# Editing a minibinder against an ascorbate-specific EIIA protein

A histidine stands in a loop of the target, the ascorbate-specific PTS system EIIA component from Bacillota, at a site that also includes a second histidine, nonpolar side chains and several acids. The starting design, a 63-residue minibinder, lays two helices across this site. All structures and binding effects described here are computed predictions rather than measurements.

Target sequence: MESLVLNKDNVKLKVKASDWEEAVRIGAGMLVEQGCAKQSYVDGIIASVKELGPYIVIADGIAMPHTRPEQGAIGIGCSLITLDQPVKFDGDDSEVKVMICFSAVDSESHMDILKMIVEFVERGLIDDIAKATTYEELLEVIKEK

Starting binder: MSRRERERRIMRDLERDLIELWRDAREALRRAGRDERAREEAIEALVEGLYRILDKYEAISRQ

Each round edits the template, meaning the best design so far, and is compared with it.

## Round 1

Binder R8, in the first helix, has no lasting contact with the target. What does R8→Y do?

Prediction: The variant ranks higher and becomes the template. Y8 rests against target P69, E70 and V105, and its ring probably helps by covering surface the arginine leaves unused. Nearby, binder I10 reaches target S107, binder M11 reaches A104, and binder R12 pairs with E70, although binder L46 loses target I58.

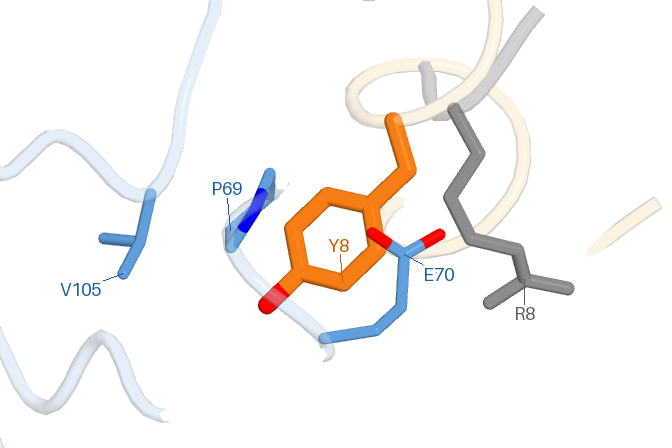
R8→Y, with the old side chain in gray, the new one in orange, and target P69, E70 and V105 in blue. These views use one predicted model apiece and draw its polar contacts as dashes; the text follows the consensus of the predictions, so the two can differ.

## Round 2

Binder E15 hydrogen-bonds to target H66, and binder L50 lies against target V118. What follows from E15→L with L50→E?

Prediction: The pair is strongly deleterious, and no reliable bound arrangement emerges. Removing the histidine's polar partner could be responsible, as could pushing a charge against a valine; this round cannot separate the two.

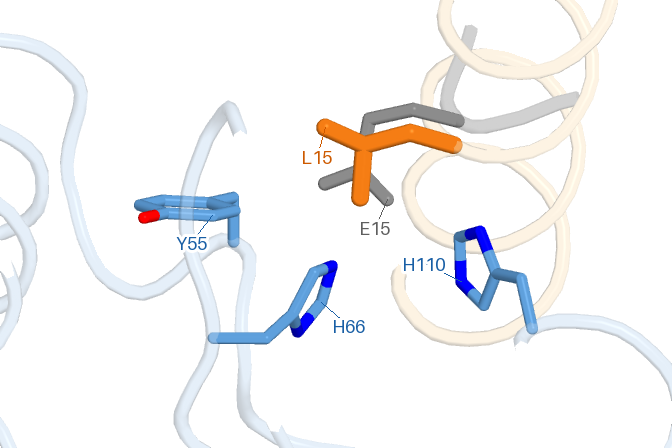
E15→L, overlaid on the template's pose, near target Y55, H66 and H110.

## Round 3

Binder R12 touches target R68 and forms a salt bridge with E70. Binder Y51 covers target V118 and E122, hydrogen-bonding to the latter. How do R12→K and Y51→G fare?

Prediction: The design ranks far lower, and its placement on the target is uncertain. Lysine preserves the positive charge, so suspicion falls on glycine, which removes the entire tyrosine side chain and tends to loosen a helix.

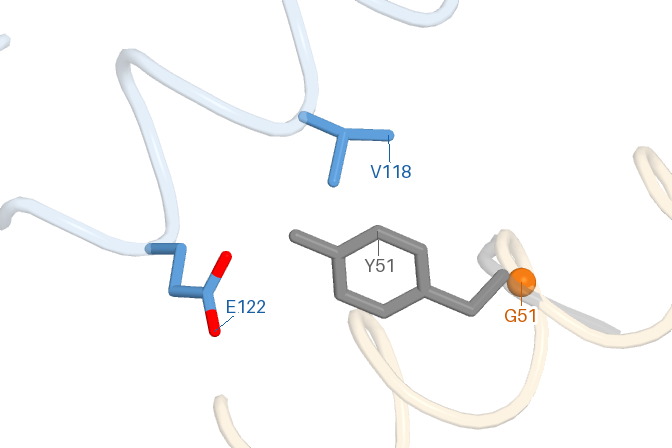
Y51→G beside target V118 and E122.

## Round 4

In the second helix, binder V47 touches target E122, while binder E58 meets target M111 and forms a salt bridge with K115. What happens with V47→P and E58→N?

Prediction: The variant falls far below the template, with no dependable pose. Proline lacks the backbone hydrogen-bond donor a helix relies on, and asparagine cannot keep the salt bridge. Either may contribute.

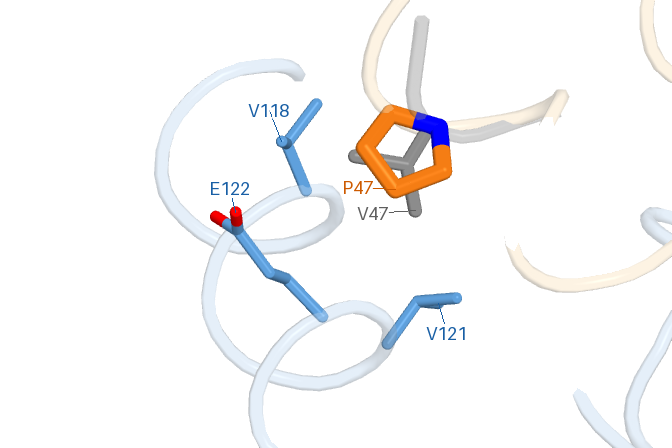
V47→P, overlaid on the template's pose, near target V118, V121 and E122.

## Round 5

What does E15→L do alone, replacing the binder glutamate that touches and hydrogen-bonds to target H66?

Prediction: It is strongly deleterious, and the binder again cannot be placed with confidence. This spot appears to need a polar partner for the histidine. The edit is enough to produce a drop like that of round 2, which leaves the effect of L50→E unknown.

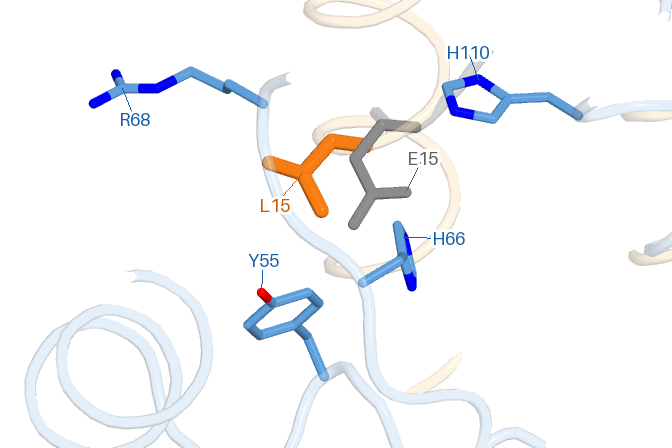
E15→L among target Y55, H66, R68 and H110.

## Round 6

Binder R12 sits against target R68 and pairs with E70. How does the charge reversal R12→E compare?

Prediction: It is about neutral, and the template stays. E12 now lies near the like-charged target E70, and binder Y8 loses target V105. The salt bridge seems to matter little, which also points toward Y51→G as the trouble in round 3.

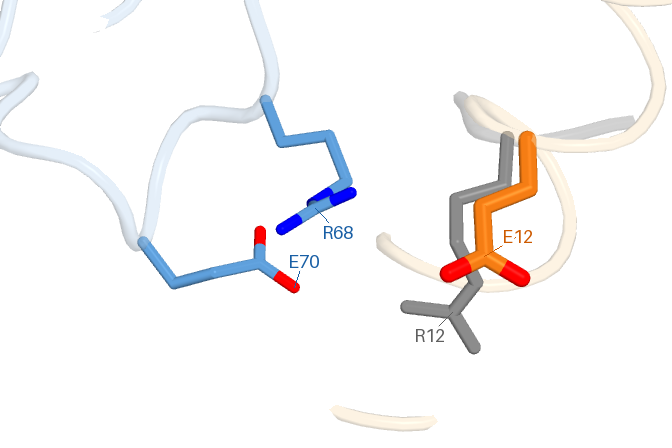
R12→E beside target R68 and E70.

## Round 7

In the template, binder W22 contacts target I58 and L114, and binder L50 contacts target V118. What comes of W22→F with L50→M?

Prediction: The pair is beneficial, and both edits enter the template. F22 lies against target I58 and M64, while M50 keeps V118. Binder L46 regains target I58 and binder V47 reaches V118, though binder Y57 leaves M111. A smaller ring and a flexible chain may settle better onto this nonpolar patch, but neither edit can be credited alone.

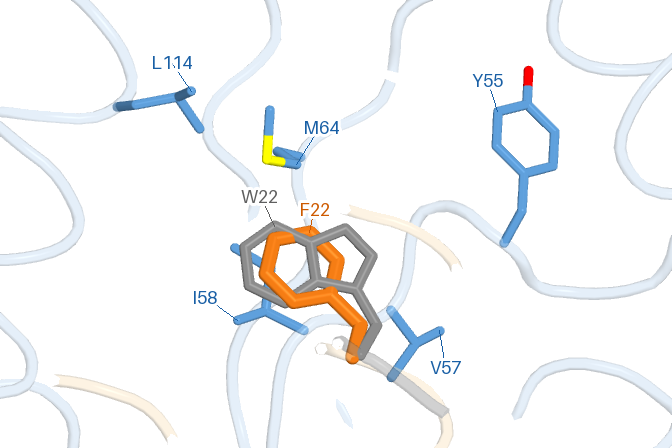
W22→F among target Y55, V57, I58, M64 and L114.

## Round 8

Binder A25 only grazes target I58. What is the effect of A25→F?

Prediction: The design ranks lower. F25 reaches target I58 and A59, but binder L46 loses its contact with I58. The ring may be crowding out existing packing, so a larger side chain need not improve the overall fit.

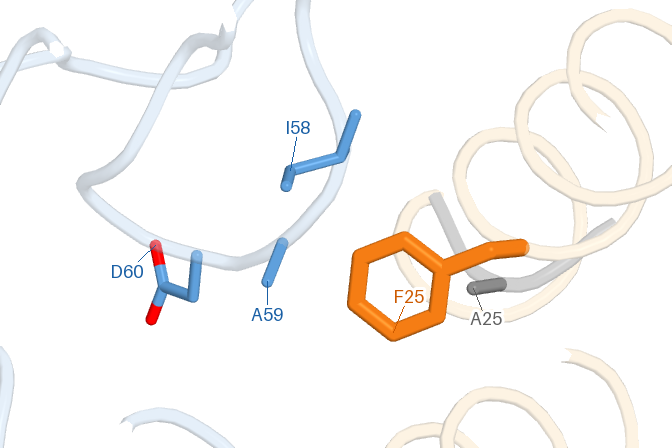
A25→F beside target I58, A59 and D60.

## Round 9

Binder E7 touches target D106 and hydrogen-bonds to the side chain and backbone of S107. Binder Y8 covers target P69, E70 and V105. How do E7→Y and Y8→L perform?

Prediction: Together they are deleterious. Y7 spreads over target P69, V105, D106 and S107 and bonds to the backbone of A104, while L8 keeps only P69. The new contacts probably fail to make up for the lost S107 hydrogen bonds and the reduced coverage at position 8.

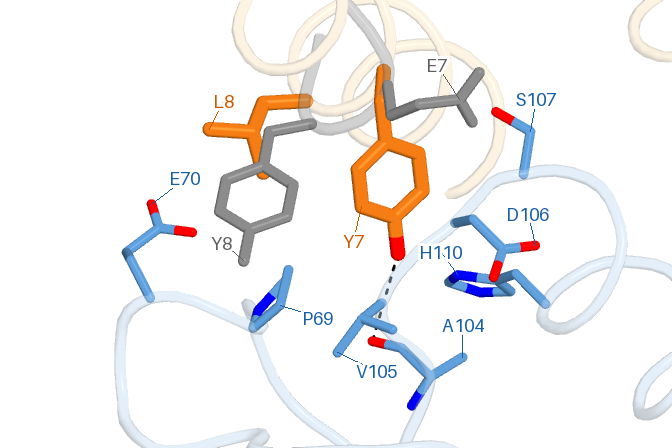
E7→Y and Y8→L near target P69, E70, A104, V105, D106 and S107.

## Round 10

Binder L14 rests on target H110 and L114, and binder F22 on target I58 and M64. Where do L14→K and F22→A leave the design?

Prediction: It ranks far lower and has no trustworthy pose. Lysine brings a charge to a largely nonpolar spot, and alanine probably leaves a hollow where the ring sat. Their separate costs are unknown.

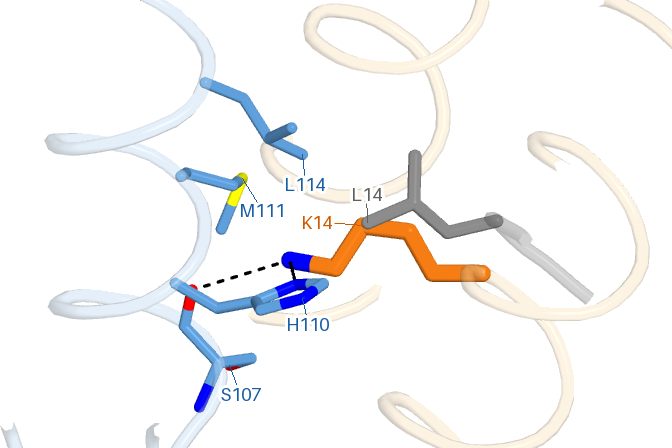
L14→K among target S107, H110, M111 and L114.

## Round 11

Binder R23 makes no consistent target contact, and binder S61 just brushes target S107 and M111. What do R23→A and S61→A change?

Prediction: The ranking is essentially unchanged, and neither edit is kept. A23 also lacks a regular partner, and A61 skims the same residues as the serine. Both original side chains appear to contribute little to the interface.

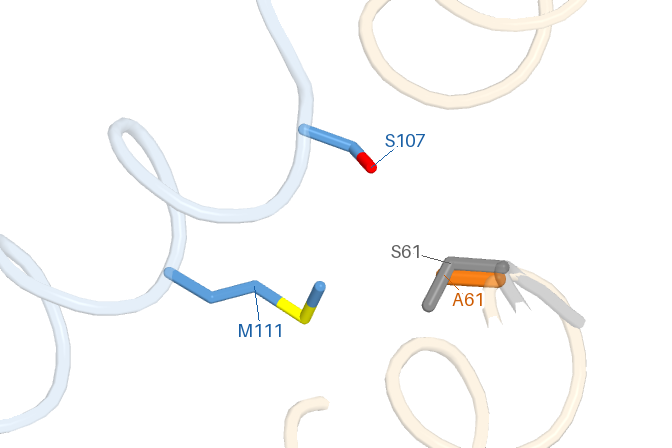
S61→A beside target S107 and M111.

## Round 12

Binder E15 touches target Y55 and hydrogen-bonds to H66, while binder L18 meets target L114. What results from E15→Q with L18→M?

Prediction: The pair is strongly deleterious, and the binder adopts a different pose. Q15 bonds to target D92, and M18 lies against target Y55. Glutamine keeps glutamate's shape without its charge, suggesting that polarity alone is insufficient at position 15, though L18→M may share the blame.

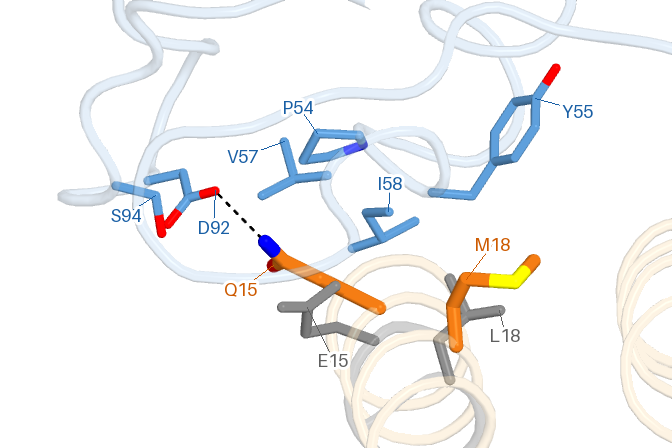
E15→Q and L18→M, with the old binder overlaid on the new pose, near target P54, Y55, V57, I58, D92 and S94.

## Round 13

Binder R26 hydrogen-bonds to the backbone of target V57 and forms a salt bridge with D92. Binder L29 touches target A59 and D60. What about R26→Y with L29→A?

Prediction: This variant ranks far lower. Y26 meets target P54 instead, and A29 has no stable contact. Farther along the helix, binder E7 and Y8 lose some packing, although binder M11 and E15 gain target H110. Losing arginine's polar anchors is a plausible cause, but that edit is not isolated.

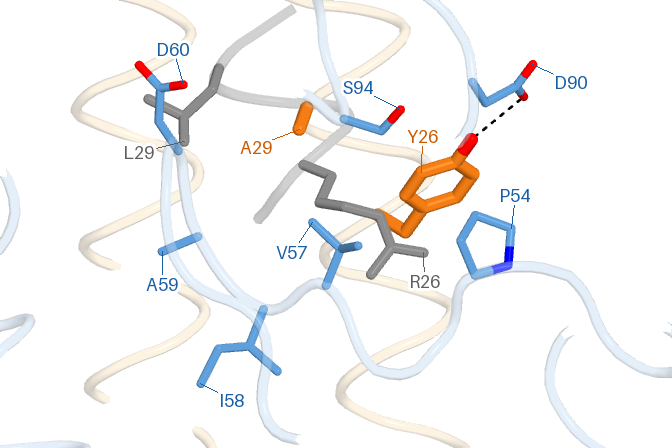
R26→Y and L29→A near target P54, V57, I58, A59 and D60.

## Round 14

Binder I10 contacts target S107, and binder L14 contacts target H110 and L114. How does the design respond to I10→L and L14→F?

Prediction: The combination is deleterious. L10 keeps target S107 and F14 adds M111, but binder Y8 loses target P69 and V105, and binder M11 loses A104. The bulkier ring may lift this end of the helix away from the target's loops.

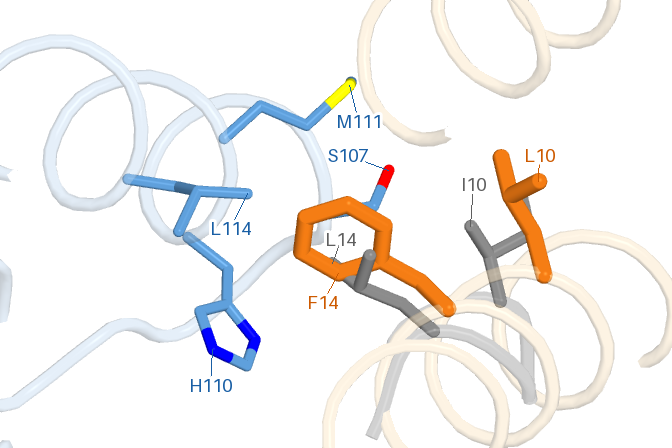
L14→F and I10→L beside target S107, H110, M111 and L114.

## Round 15

Binder E15 lies against target Y55 and H66, hydrogen-bonding to the histidine. What does E15→K bring?

Prediction: The design ranks far lower, with no convincing bound pose. Lysine's charged amine cannot accept a hydrogen bond from histidine. Taken with the leucine and glutamine variants, this suggests a preference for a carboxylate here.

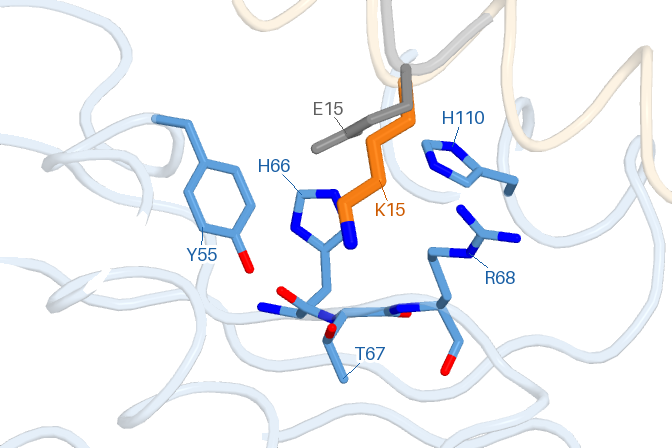
E15→K, overlaid on the template's pose, near target Y55, H66, T67, R68 and H110.

## Round 16

Binder E15 contacts target Y55 and H66, and binder L29 contacts target A59 and D60. What is the result of E15→D with L29→E?

Prediction: The pair is beneficial, and both edits are kept. D15 hydrogen-bonds to both target H66 and H110, and E29 bonds to the backbone of target D60 despite the nearby like charge. Binder M11 also gains target H110, and binder R26 gains I58. The shorter acid may fit better between the histidines, though either edit could supply the gain.

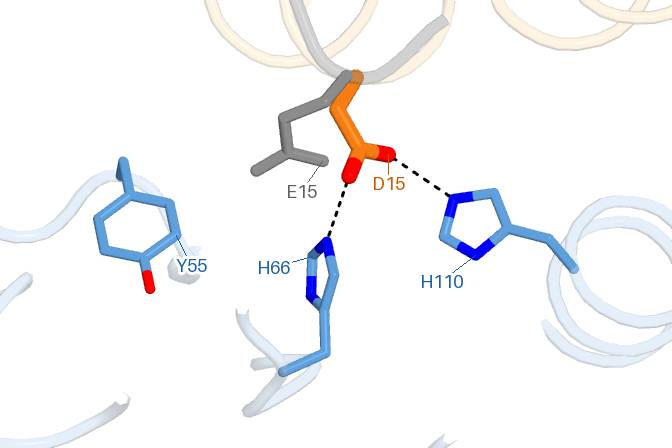
E15→D among target Y55, H66 and H110.

## Which design ranks highest?

The best design carries R8→Y, E15→D, W22→F, L29→E and L50→M. It ranks far higher than the start, and its interface is predicted with confidence.

Final binder: MSRREREYRIMRDLDRDLIELFRDAREAERRAGRDERAREEAIEALVEGMYRILDKYEAISRQ

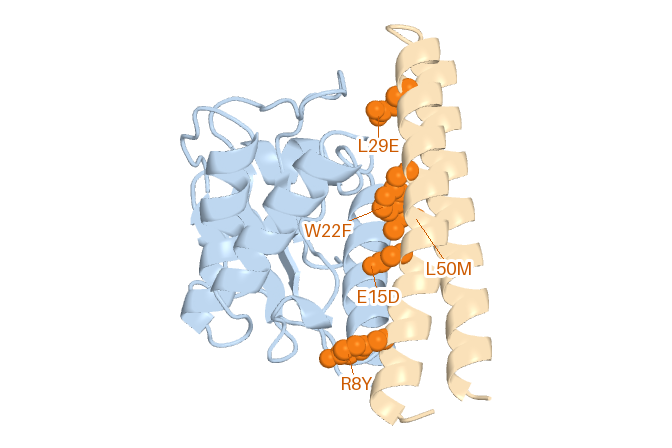
The final complex, with the target in pale blue, the binder in pale orange and the side chains that differ from the start as orange spheres.

## What does this target want from a binder?

Most clearly, the predictions favor an acid at binder position 15, facing target H66 and H110. The best design uses aspartate, while variants with leucine, lysine or glutamine there rank far lower.

Around it, they favor nonpolar side chains of moderate size: binder L14 and L18 on target L114, binder F22 on target I58 and M64, and binder V47 and M50 on target V118. Toward the edges, the favored design places binder Y8 over target P69 and has polar links from binder E7 to target S107, R26 to V57 and D92, E29 to the D60 backbone, Y51 to E122, and E58 to K115. Of these, only Y8 is supported by an edit made alone. Binder positions 12, 23 and 61 appear tolerant.

The predictions disfavor a large ring at binder position 25. Less certainly, because the edits come in pairs, they also disfavor extra bulk or charge at 14, a tiny side chain at 22, loss of the arginine at 26, and proline or glycine in the contacting face of the second helix.